# Mutating a minibinder against a winged helix protein

The starting design was an 89-residue helical minibinder that lay with helices 1 and 5 against its target, a winged helix DNA-binding domain-containing protein from Chloroflexota. All structures and binding effects described here were computed, and none was measured in an experiment.

Target sequence: MDEVAALAGLDRLIHCPGRLAILAGCESADFTYLLQATQQNRGRVSKNLTALEGGGYVEITKRFRGRVPNTNVKLTPNGRRAFRRYRRQYRKLMDRLDREDSRS

Starting design: GRFKRLLKKIFARLSKKERNEVFKDPKEQEKVVDEVGDAFESGDSRAKQEKAMKKLLKYFDKAESPAAKQAKKYVTSFLDSAIYLNAND

In silico complex, binder last:
């Protein structure tokens, strides 16, 4: 399998800098924490969370802490499984490139 | 190693004209690929890896062709994955 083609085959919802940063940064987190942890602005984090929710990878719960709105984000079982699969596929690709290098 | 090899494979998919949108000549391309590859393969700090990646991505600033823009996307996502996954390897 061509290694560049393998990059295209990675989960495209995860294989995106903004969404990857969110997934790598939290199992469960408030929106405010994600802003700080990922260094993305509010709009970008919101768009990326919406995309991840649409794919079934995160669950977004909106509530109030007193009078202040609070948004909590949690990986779903599907999201956790997809992220593990993504990491495994990425490592497999790197291992193939290493084997190719060691043959030379 | 592996990072240099994948970068070379990505750029090999471009025509000579498309590569010239990104790099001045093949010597400059090789120099930059080596620099970035070394940063990621030697296990340099995240800050040094990000600096090397940022330097490489600046070469795409003037690229107009769809193929060169697609190559930028491959490079960006590939290196970002390396940065964010290395701490948990």

On binder helix 1, Leu6 rested against target Glu3, Leu7 and Leu97, while Arg2, Arg5, Lys9 and Arg13 formed salt bridges with acidic residues near both ends of the target chain. On binder helix 5, Ser77 hydrogen-bonded to target His15, Phe78 lay among target Leu7, Tyr90 and Met94, and Tyr84 and Leu85 covered a largely nonpolar surface beyond.

## Helix 1 and its neighbours

The Lys9Leu, Tyr74Leu mutant showed about the same predicted binding as the starting design. Binder Leu9 still touched target Glu3 but could not form the salt bridges to Glu3 and Glu100, and the bridge from binder Arg5 to target Asp101 also went. On helix 5, Leu74 kept target Leu7 and Ala8 but lost Val4. These contacts seemed dispensable in this combination, but the starting sequence remained the working design.

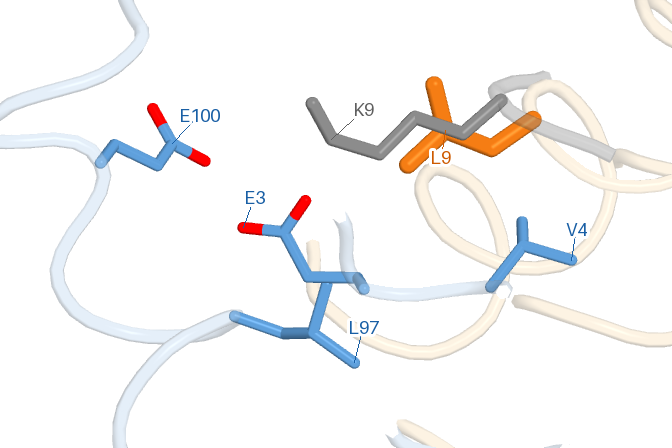
Lys9Leu, with the old side chain in gray, the new one in orange, and target Glu3, Val4, Leu97 and Glu100 in blue. Here and below, any dashes link polar atoms that lie close in one sampled model; a bond that most other predictions lack is treated as absent in the text.

Arg2Glu with Leu6Phe appeared to impair modelled binding. The mutant could not be placed reliably, so its contacts were unknown. Binder Arg2 had paired with target Asp98, which a glutamate would probably repel, and a rigid ring may have fitted poorly where Leu6 had met target Leu7 and Leu97. Neither mutation was kept.

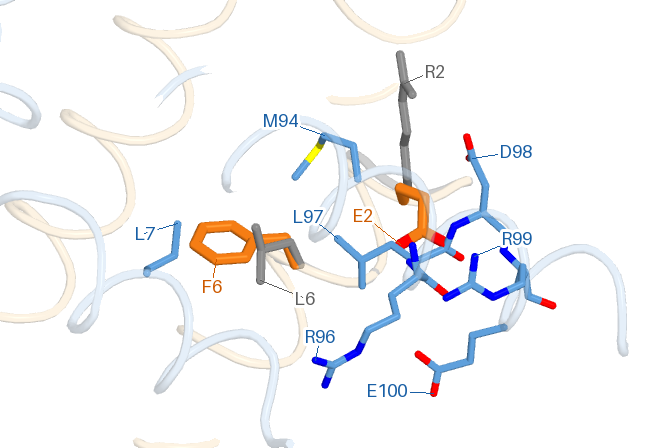
Leu6Phe and Arg2Glu, overlaid on the earlier pose, with target Leu7, Met94, Leu97 and Asp98.

The helix 1 mutations Arg2Phe and Arg5Asn weakened predicted binding and were dropped. Again no dependable pose emerged. The two binder arginines had bridged to target Asp98 and Asp101, so removing both charges plausibly spoiled the match with this acidic stretch.

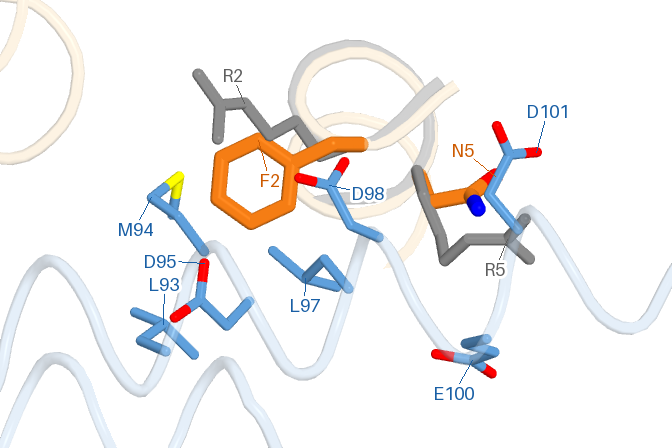
Arg2Phe and Arg5Asn, overlaid on the earlier pose, with target Leu97, Asp98, Glu100 and Asp101.

As for Leu6Met with Glu50Arg, the binder ended up binding better in the prediction. Met6 kept the leucine's contacts and also reached target Val4, while binder Ile10 drew away from that valine. Arg50, on helix 4, had no lasting target contact, like the glutamate before it. The longer, flexible methionine may have fitted the nonpolar surface better, although an indirect effect of Arg50 could not be excluded. Both entered the working design.

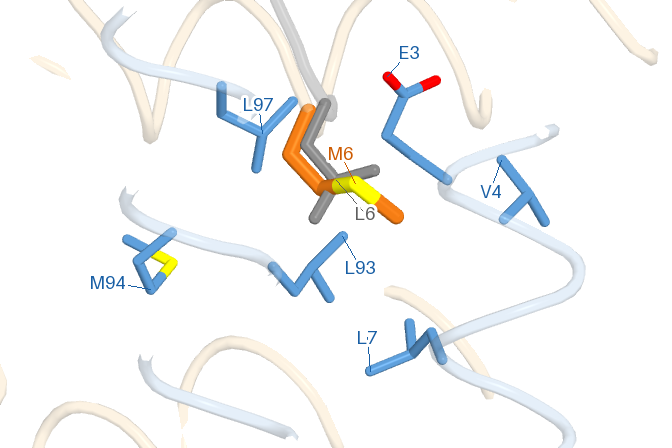
Leu6Met among target Glu3, Val4, Leu7 and Leu97.

## The His15 loop and the central nonpolar patch

The Ala39Val, Ser77Asn, Asp80Glu mutant showed essentially unchanged computed binding and was not carried forward. Binder Asn77 lay against target His15 without the serine's hydrogen bond, and Glu80 touched target Pro17 as the aspartate had. Position 39, on binder helix 3, stayed out of the interface.

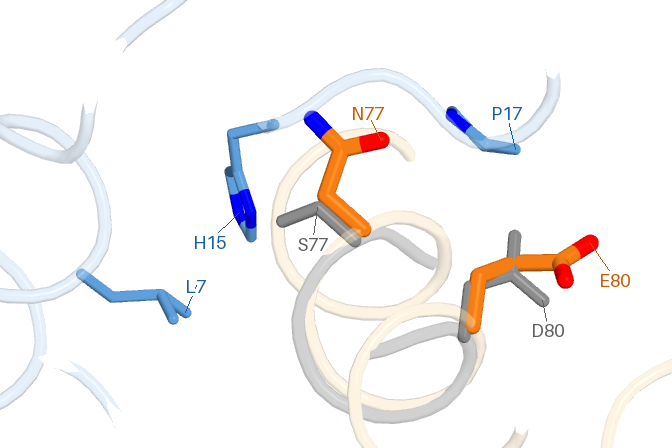
Ser77Asn and Asp80Glu beside target Leu7, His15 and Pro17.

Met6Phe with Phe78Leu appeared to impair predicted binding, and the working design stood. No trustworthy pose was found. Binder Met6 and Phe78 had both met target Leu7, from different helices. Moving the aromatic ring from one site to the other preserved their nonpolar character, which suggested that shape mattered too.

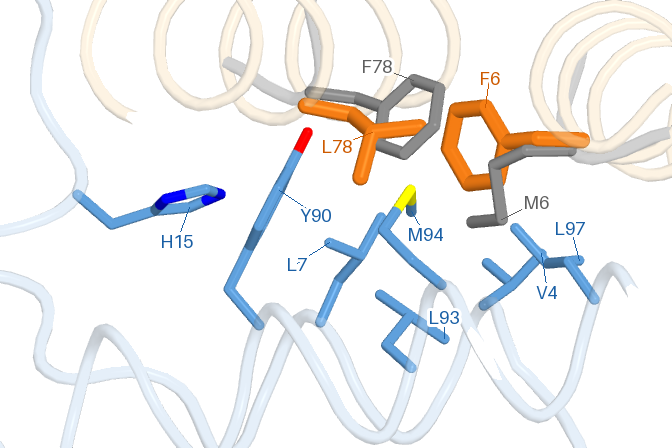
Phe78Leu and Met6Phe with target Leu7, Tyr90, Met94 and Leu97.

On binder helix 1, Arg2Glu and Met6His greatly weakened modelled binding and were discarded. With no reliable placement, only the old contacts offered clues. Glutamate would again put negative charge near target Asp98, and histidine would bring a polar ring to target Val4, Leu7 and Leu97.

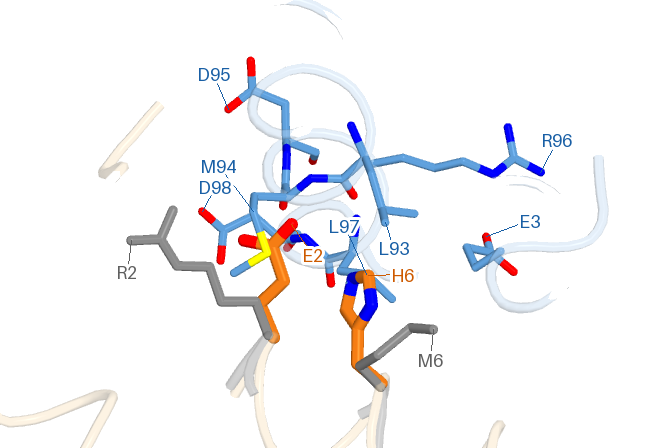
Met6His and Arg2Glu, overlaid on the earlier pose, with target Glu3, Met94, Leu97 and Asp98.

With Lys73Glu and Ser77Asn, the binder ended up with better predicted binding, and both joined the working design. This time Asn77 hydrogen-bonded to target His15 and added a bond to its backbone, while binder Ser81 lost a bond it had been making to that histidine. Position 73 on helix 5 had no steady partner before or after. An amide suits an exposed loop backbone, but Asn77 had brought no gain alongside Val39 and Glu80, so it could not be given sole credit.

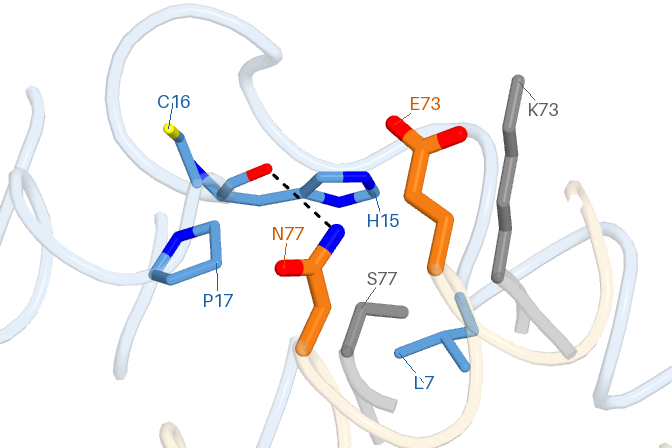
Ser77Asn and Lys73Glu with target His15, Cys16 and Pro17.

The Arg2Lys, Asp80Ala, Ser81Ala mutant showed greatly improved predicted binding and became the working design. Binder Lys2 lay along target Met94, Leu97 and Asp98 without the arginine's salt bridge. Ala80 settled on target Pro17, which the aspartate had by then only grazed, and Ala81 stayed on target Tyr90 while giving up the hydrogen bond to Tyr86. Elsewhere, binder Met6 exchanged target Val4 for Leu93, Tyr74 left target Leu7, and Asn77 kept only the backbone bond of its hydrogen bonds to His15. Small, helix-favoring alanines may have seated helix 5 better, but the three effects were not separated.

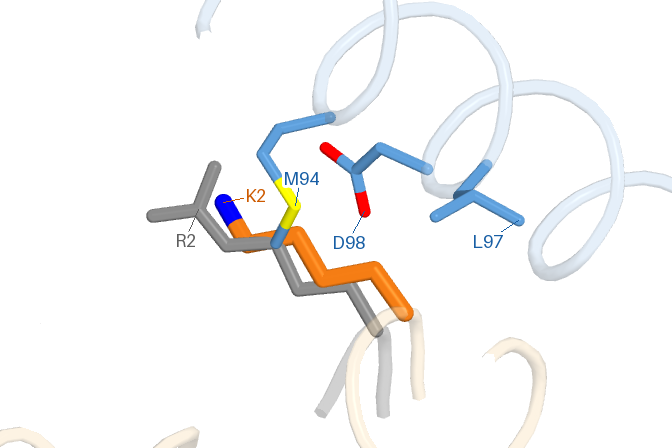
Arg2Lys beside target Met94, Leu97 and Asp98.

## Along the faces of helices 1 and 5

Phe3Asp with Asn77Leu appeared to impair computed binding severely, and neither was retained. Binder Phe3 had rested on target Met94, whereas Asp3 found no stable partner. Leu77 still touched target His15, but its side chain could not hydrogen-bond to the loop. The backbone hydrogen bond between binder Phe78 and target Tyr90 also disappeared. Lost nonpolar cover and lost polar anchoring could both have contributed.

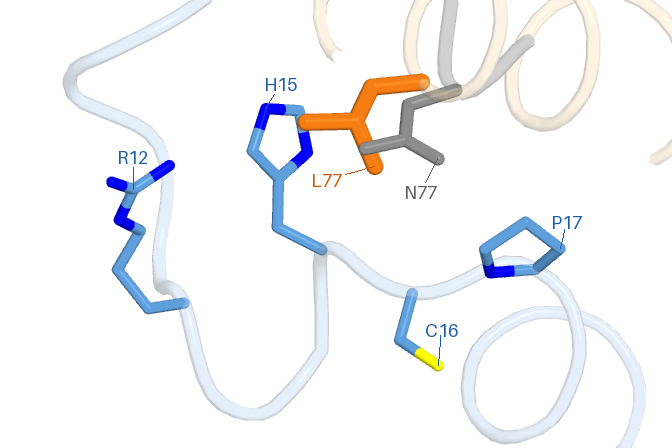
Asn77Leu with target Arg12, His15, Cys16 and Pro17.

The paired binder mutations Arg13Ile and Leu85Tyr sharply weakened predicted binding and were set aside. Ile13 only brushed target Val4, where the arginine had made fuller contact. Near the end of helix 5, Leu85 had fitted among target Phe83, Tyr86, Arg87 and Tyr90, but Tyr85 reached only Arg87 and Tyr90. Its long, flat ring may have been unable to sit as deeply.

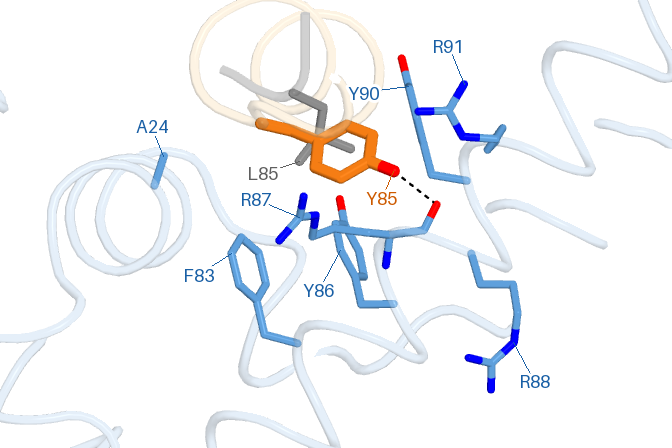
Leu85Tyr with target Phe83, Tyr86, Arg87 and Tyr90.

As for Ile10Ala with Ala80Gln, the binder ended up binding far worse in the model, so the working design was unchanged. Gln80 still met target Pro17. Ala10 lost the isoleucine's light touch on target Val4 and Leu7, and nearby binder Met6 lost target Glu3 and Leu7. Ile10 may therefore have supported the packing of helix 1. New salt bridges from binder Arg5 and Arg13 to target Asp98 and Glu3 evidently did not compensate.

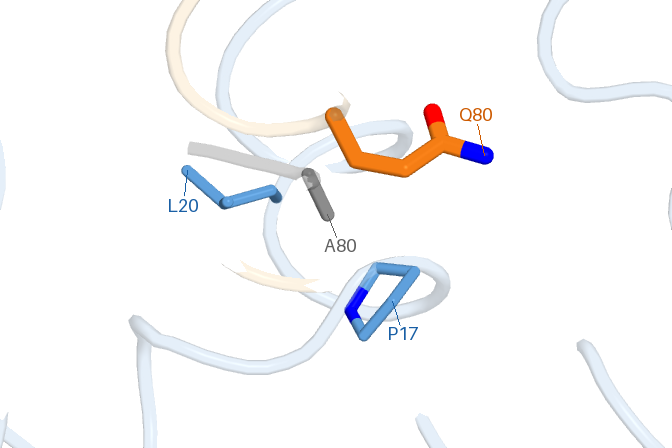
Ala80Gln beside target Pro17 and Leu20.

The Phe78Tyr, Tyr84Asp mutant showed much reduced predicted binding and was dropped. Binder Tyr78 kept the phenylalanine's contacts, so they did not reveal any cost of the added hydroxyl. Asp84 held target Leu20 but lost Ala21. Replacing a broad ring with a short, charged group on this nonpolar patch was a plausible cause, though not an isolated one.

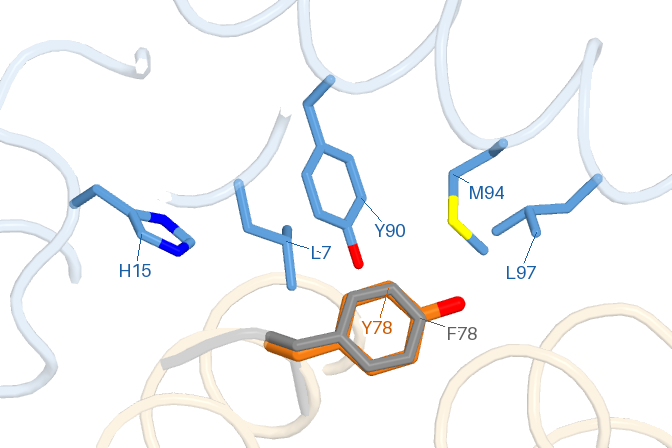
Phe78Tyr among target Leu7, His15, Tyr90 and Met94.

## Around target Val4 and Pro17

Lys9Ala with Ile10Tyr appeared to impair modelled binding heavily and was not adopted. Binder Ala9 lost the salt bridges to target Glu3 and Glu100 and the contact with Leu97, while Tyr10 leaned on target Val4. Binder Phe3, Arg5 and Met6 lost target Met94, Leu97 and Leu93, respectively. Because the earlier Lys9Leu mutant had tolerated losing those bridges, reduced bulk at position 9 or displacement of helix 1 by the tyrosine seemed likelier than charge alone.

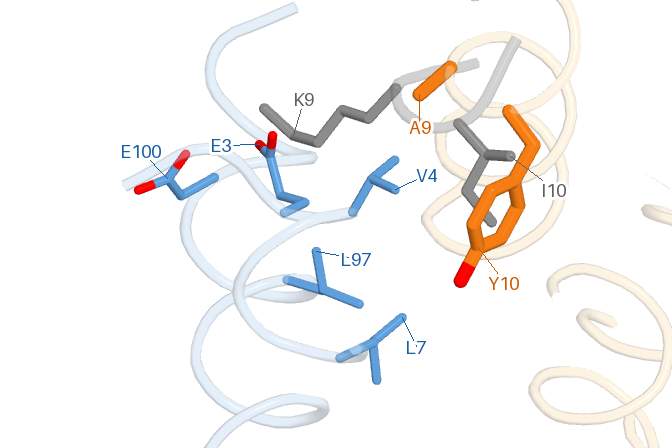
Lys9Ala and Ile10Tyr with target Glu3, Val4, Leu97 and Glu100.

Spanning both interface helices, Arg13Asp and Asn77Ala greatly weakened predicted binding, and neither was kept. Binder Asp13 only skimmed target Met1 and Val4, and it brought negative charge toward the target's acidic N-terminus. Ala77 stayed against target His15 without the backbone hydrogen bond. Either change could have accounted for the decline.

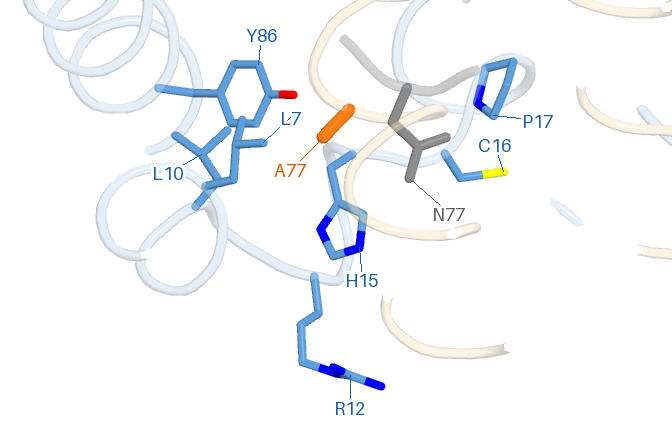
Asn77Ala with target Arg12, His15, Cys16 and Pro17.

With Ile10Met, Tyr74Phe and Ala80Arg, the binder ended up with worse computed binding, and the working design stood. Met10 made only glancing contact with target Val4, Phe74 added target Leu7 to Val4 and Ala8, and Arg80 remained on target Pro17. Binder Tyr84 even gained target Ala24. The contacts did not explain this result.

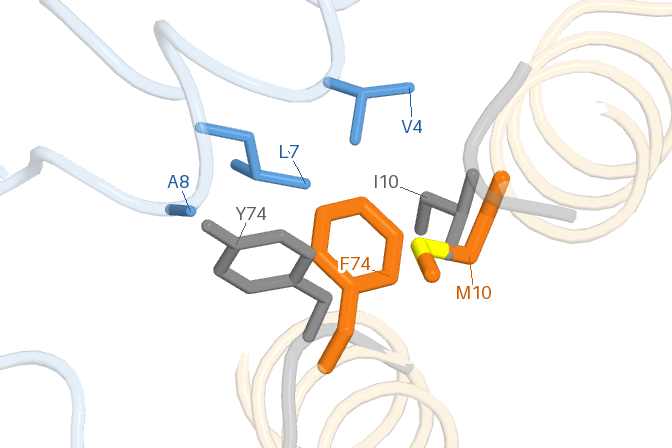
Tyr74Phe and Ile10Met beside target Val4, Leu7 and Ala8.

The Arg13Tyr, Asn77Ser mutant showed much reduced predicted binding and was discarded. Binder Tyr13 kept the contact with target Val4, but Ser77 lost the bond to the target His15 backbone and did not recover the hydrogen bond it had made in the starting design. Binder Met6 also shifted from target Leu93 to Val4. Serine may have been too short to reach the loop backbone, although a cost from Tyr13 remained possible.

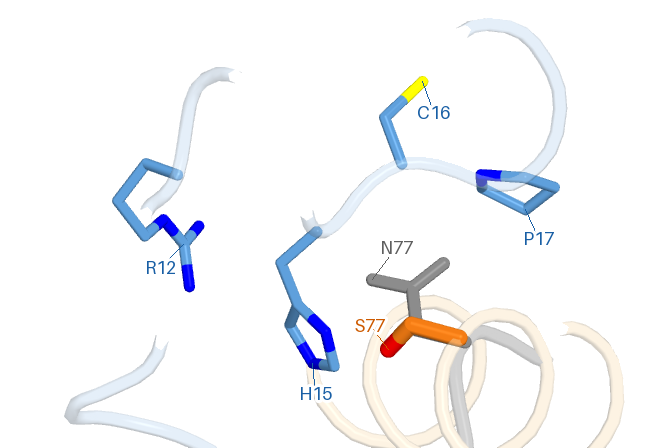
Asn77Ser with target Arg12, His15, Cys16 and Pro17.

## The whole interface

The best design overall was the one completed by Arg2Lys, Asp80Ala and Ser81Ala, which also carried Leu6Met, Glu50Arg, Lys73Glu and Ser77Asn. It was predicted to bind far better than the starting design, with a confidently modelled interface. In this complex, binder Glu73 formed a salt bridge with target Arg12 that had not been evident when the mutation was introduced.

Final design: GKFKRMLKKIFARLSKKERNEVFKDPKEQEKVVDEVGDAFESGDSRAKQRKAMKKLLKYFDKAESPAAKQAKEYVTNFLAAAIYLNAND

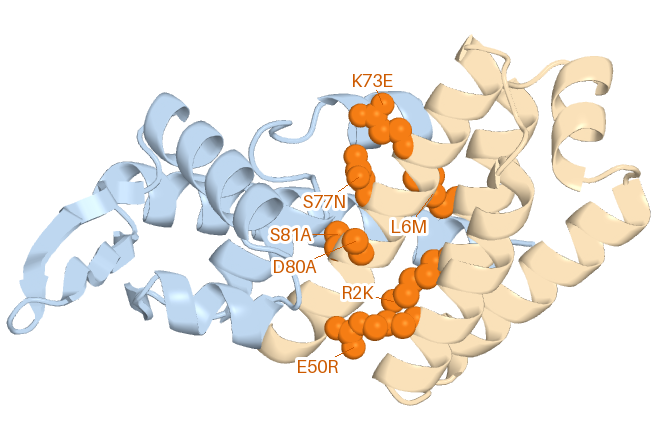
The final complex, with the target in pale blue, the binder in pale orange, and side chains that differ from the start as orange spheres.

On binder helix 1, the predictions favored a flexible nonpolar residue at position 6, with methionine meeting target Leu7, Leu93 and Leu97, flanked by binder Phe3 and Ile10. Long, positive side chains at positions 2, 5, 9 and 13 suited the acidic surroundings, although individual salt bridges could be lost.

On binder helix 5, they favored Asn77 for bonding to the target His15 backbone, Phe78 against target Leu7, Tyr90 and Met94, and alanines at 80 and 81 facing target Pro17 and Tyr90. An aromatic residue at 84 covered target Leu20 and Ala21, and leucine at 85 fitted beside target Phe83 and Tyr86.

Changes to avoid in the binder were acidic residues at 2, 3, 13 or 84, rings at 6, 10 or 85, long side chains in place of Ala80, and replacement of Ile10, Asn77 or Phe78. Since every mutant combined mutations, these predicted preferences were firmest where they recurred, at positions 2, 6, 10, 13 and 77.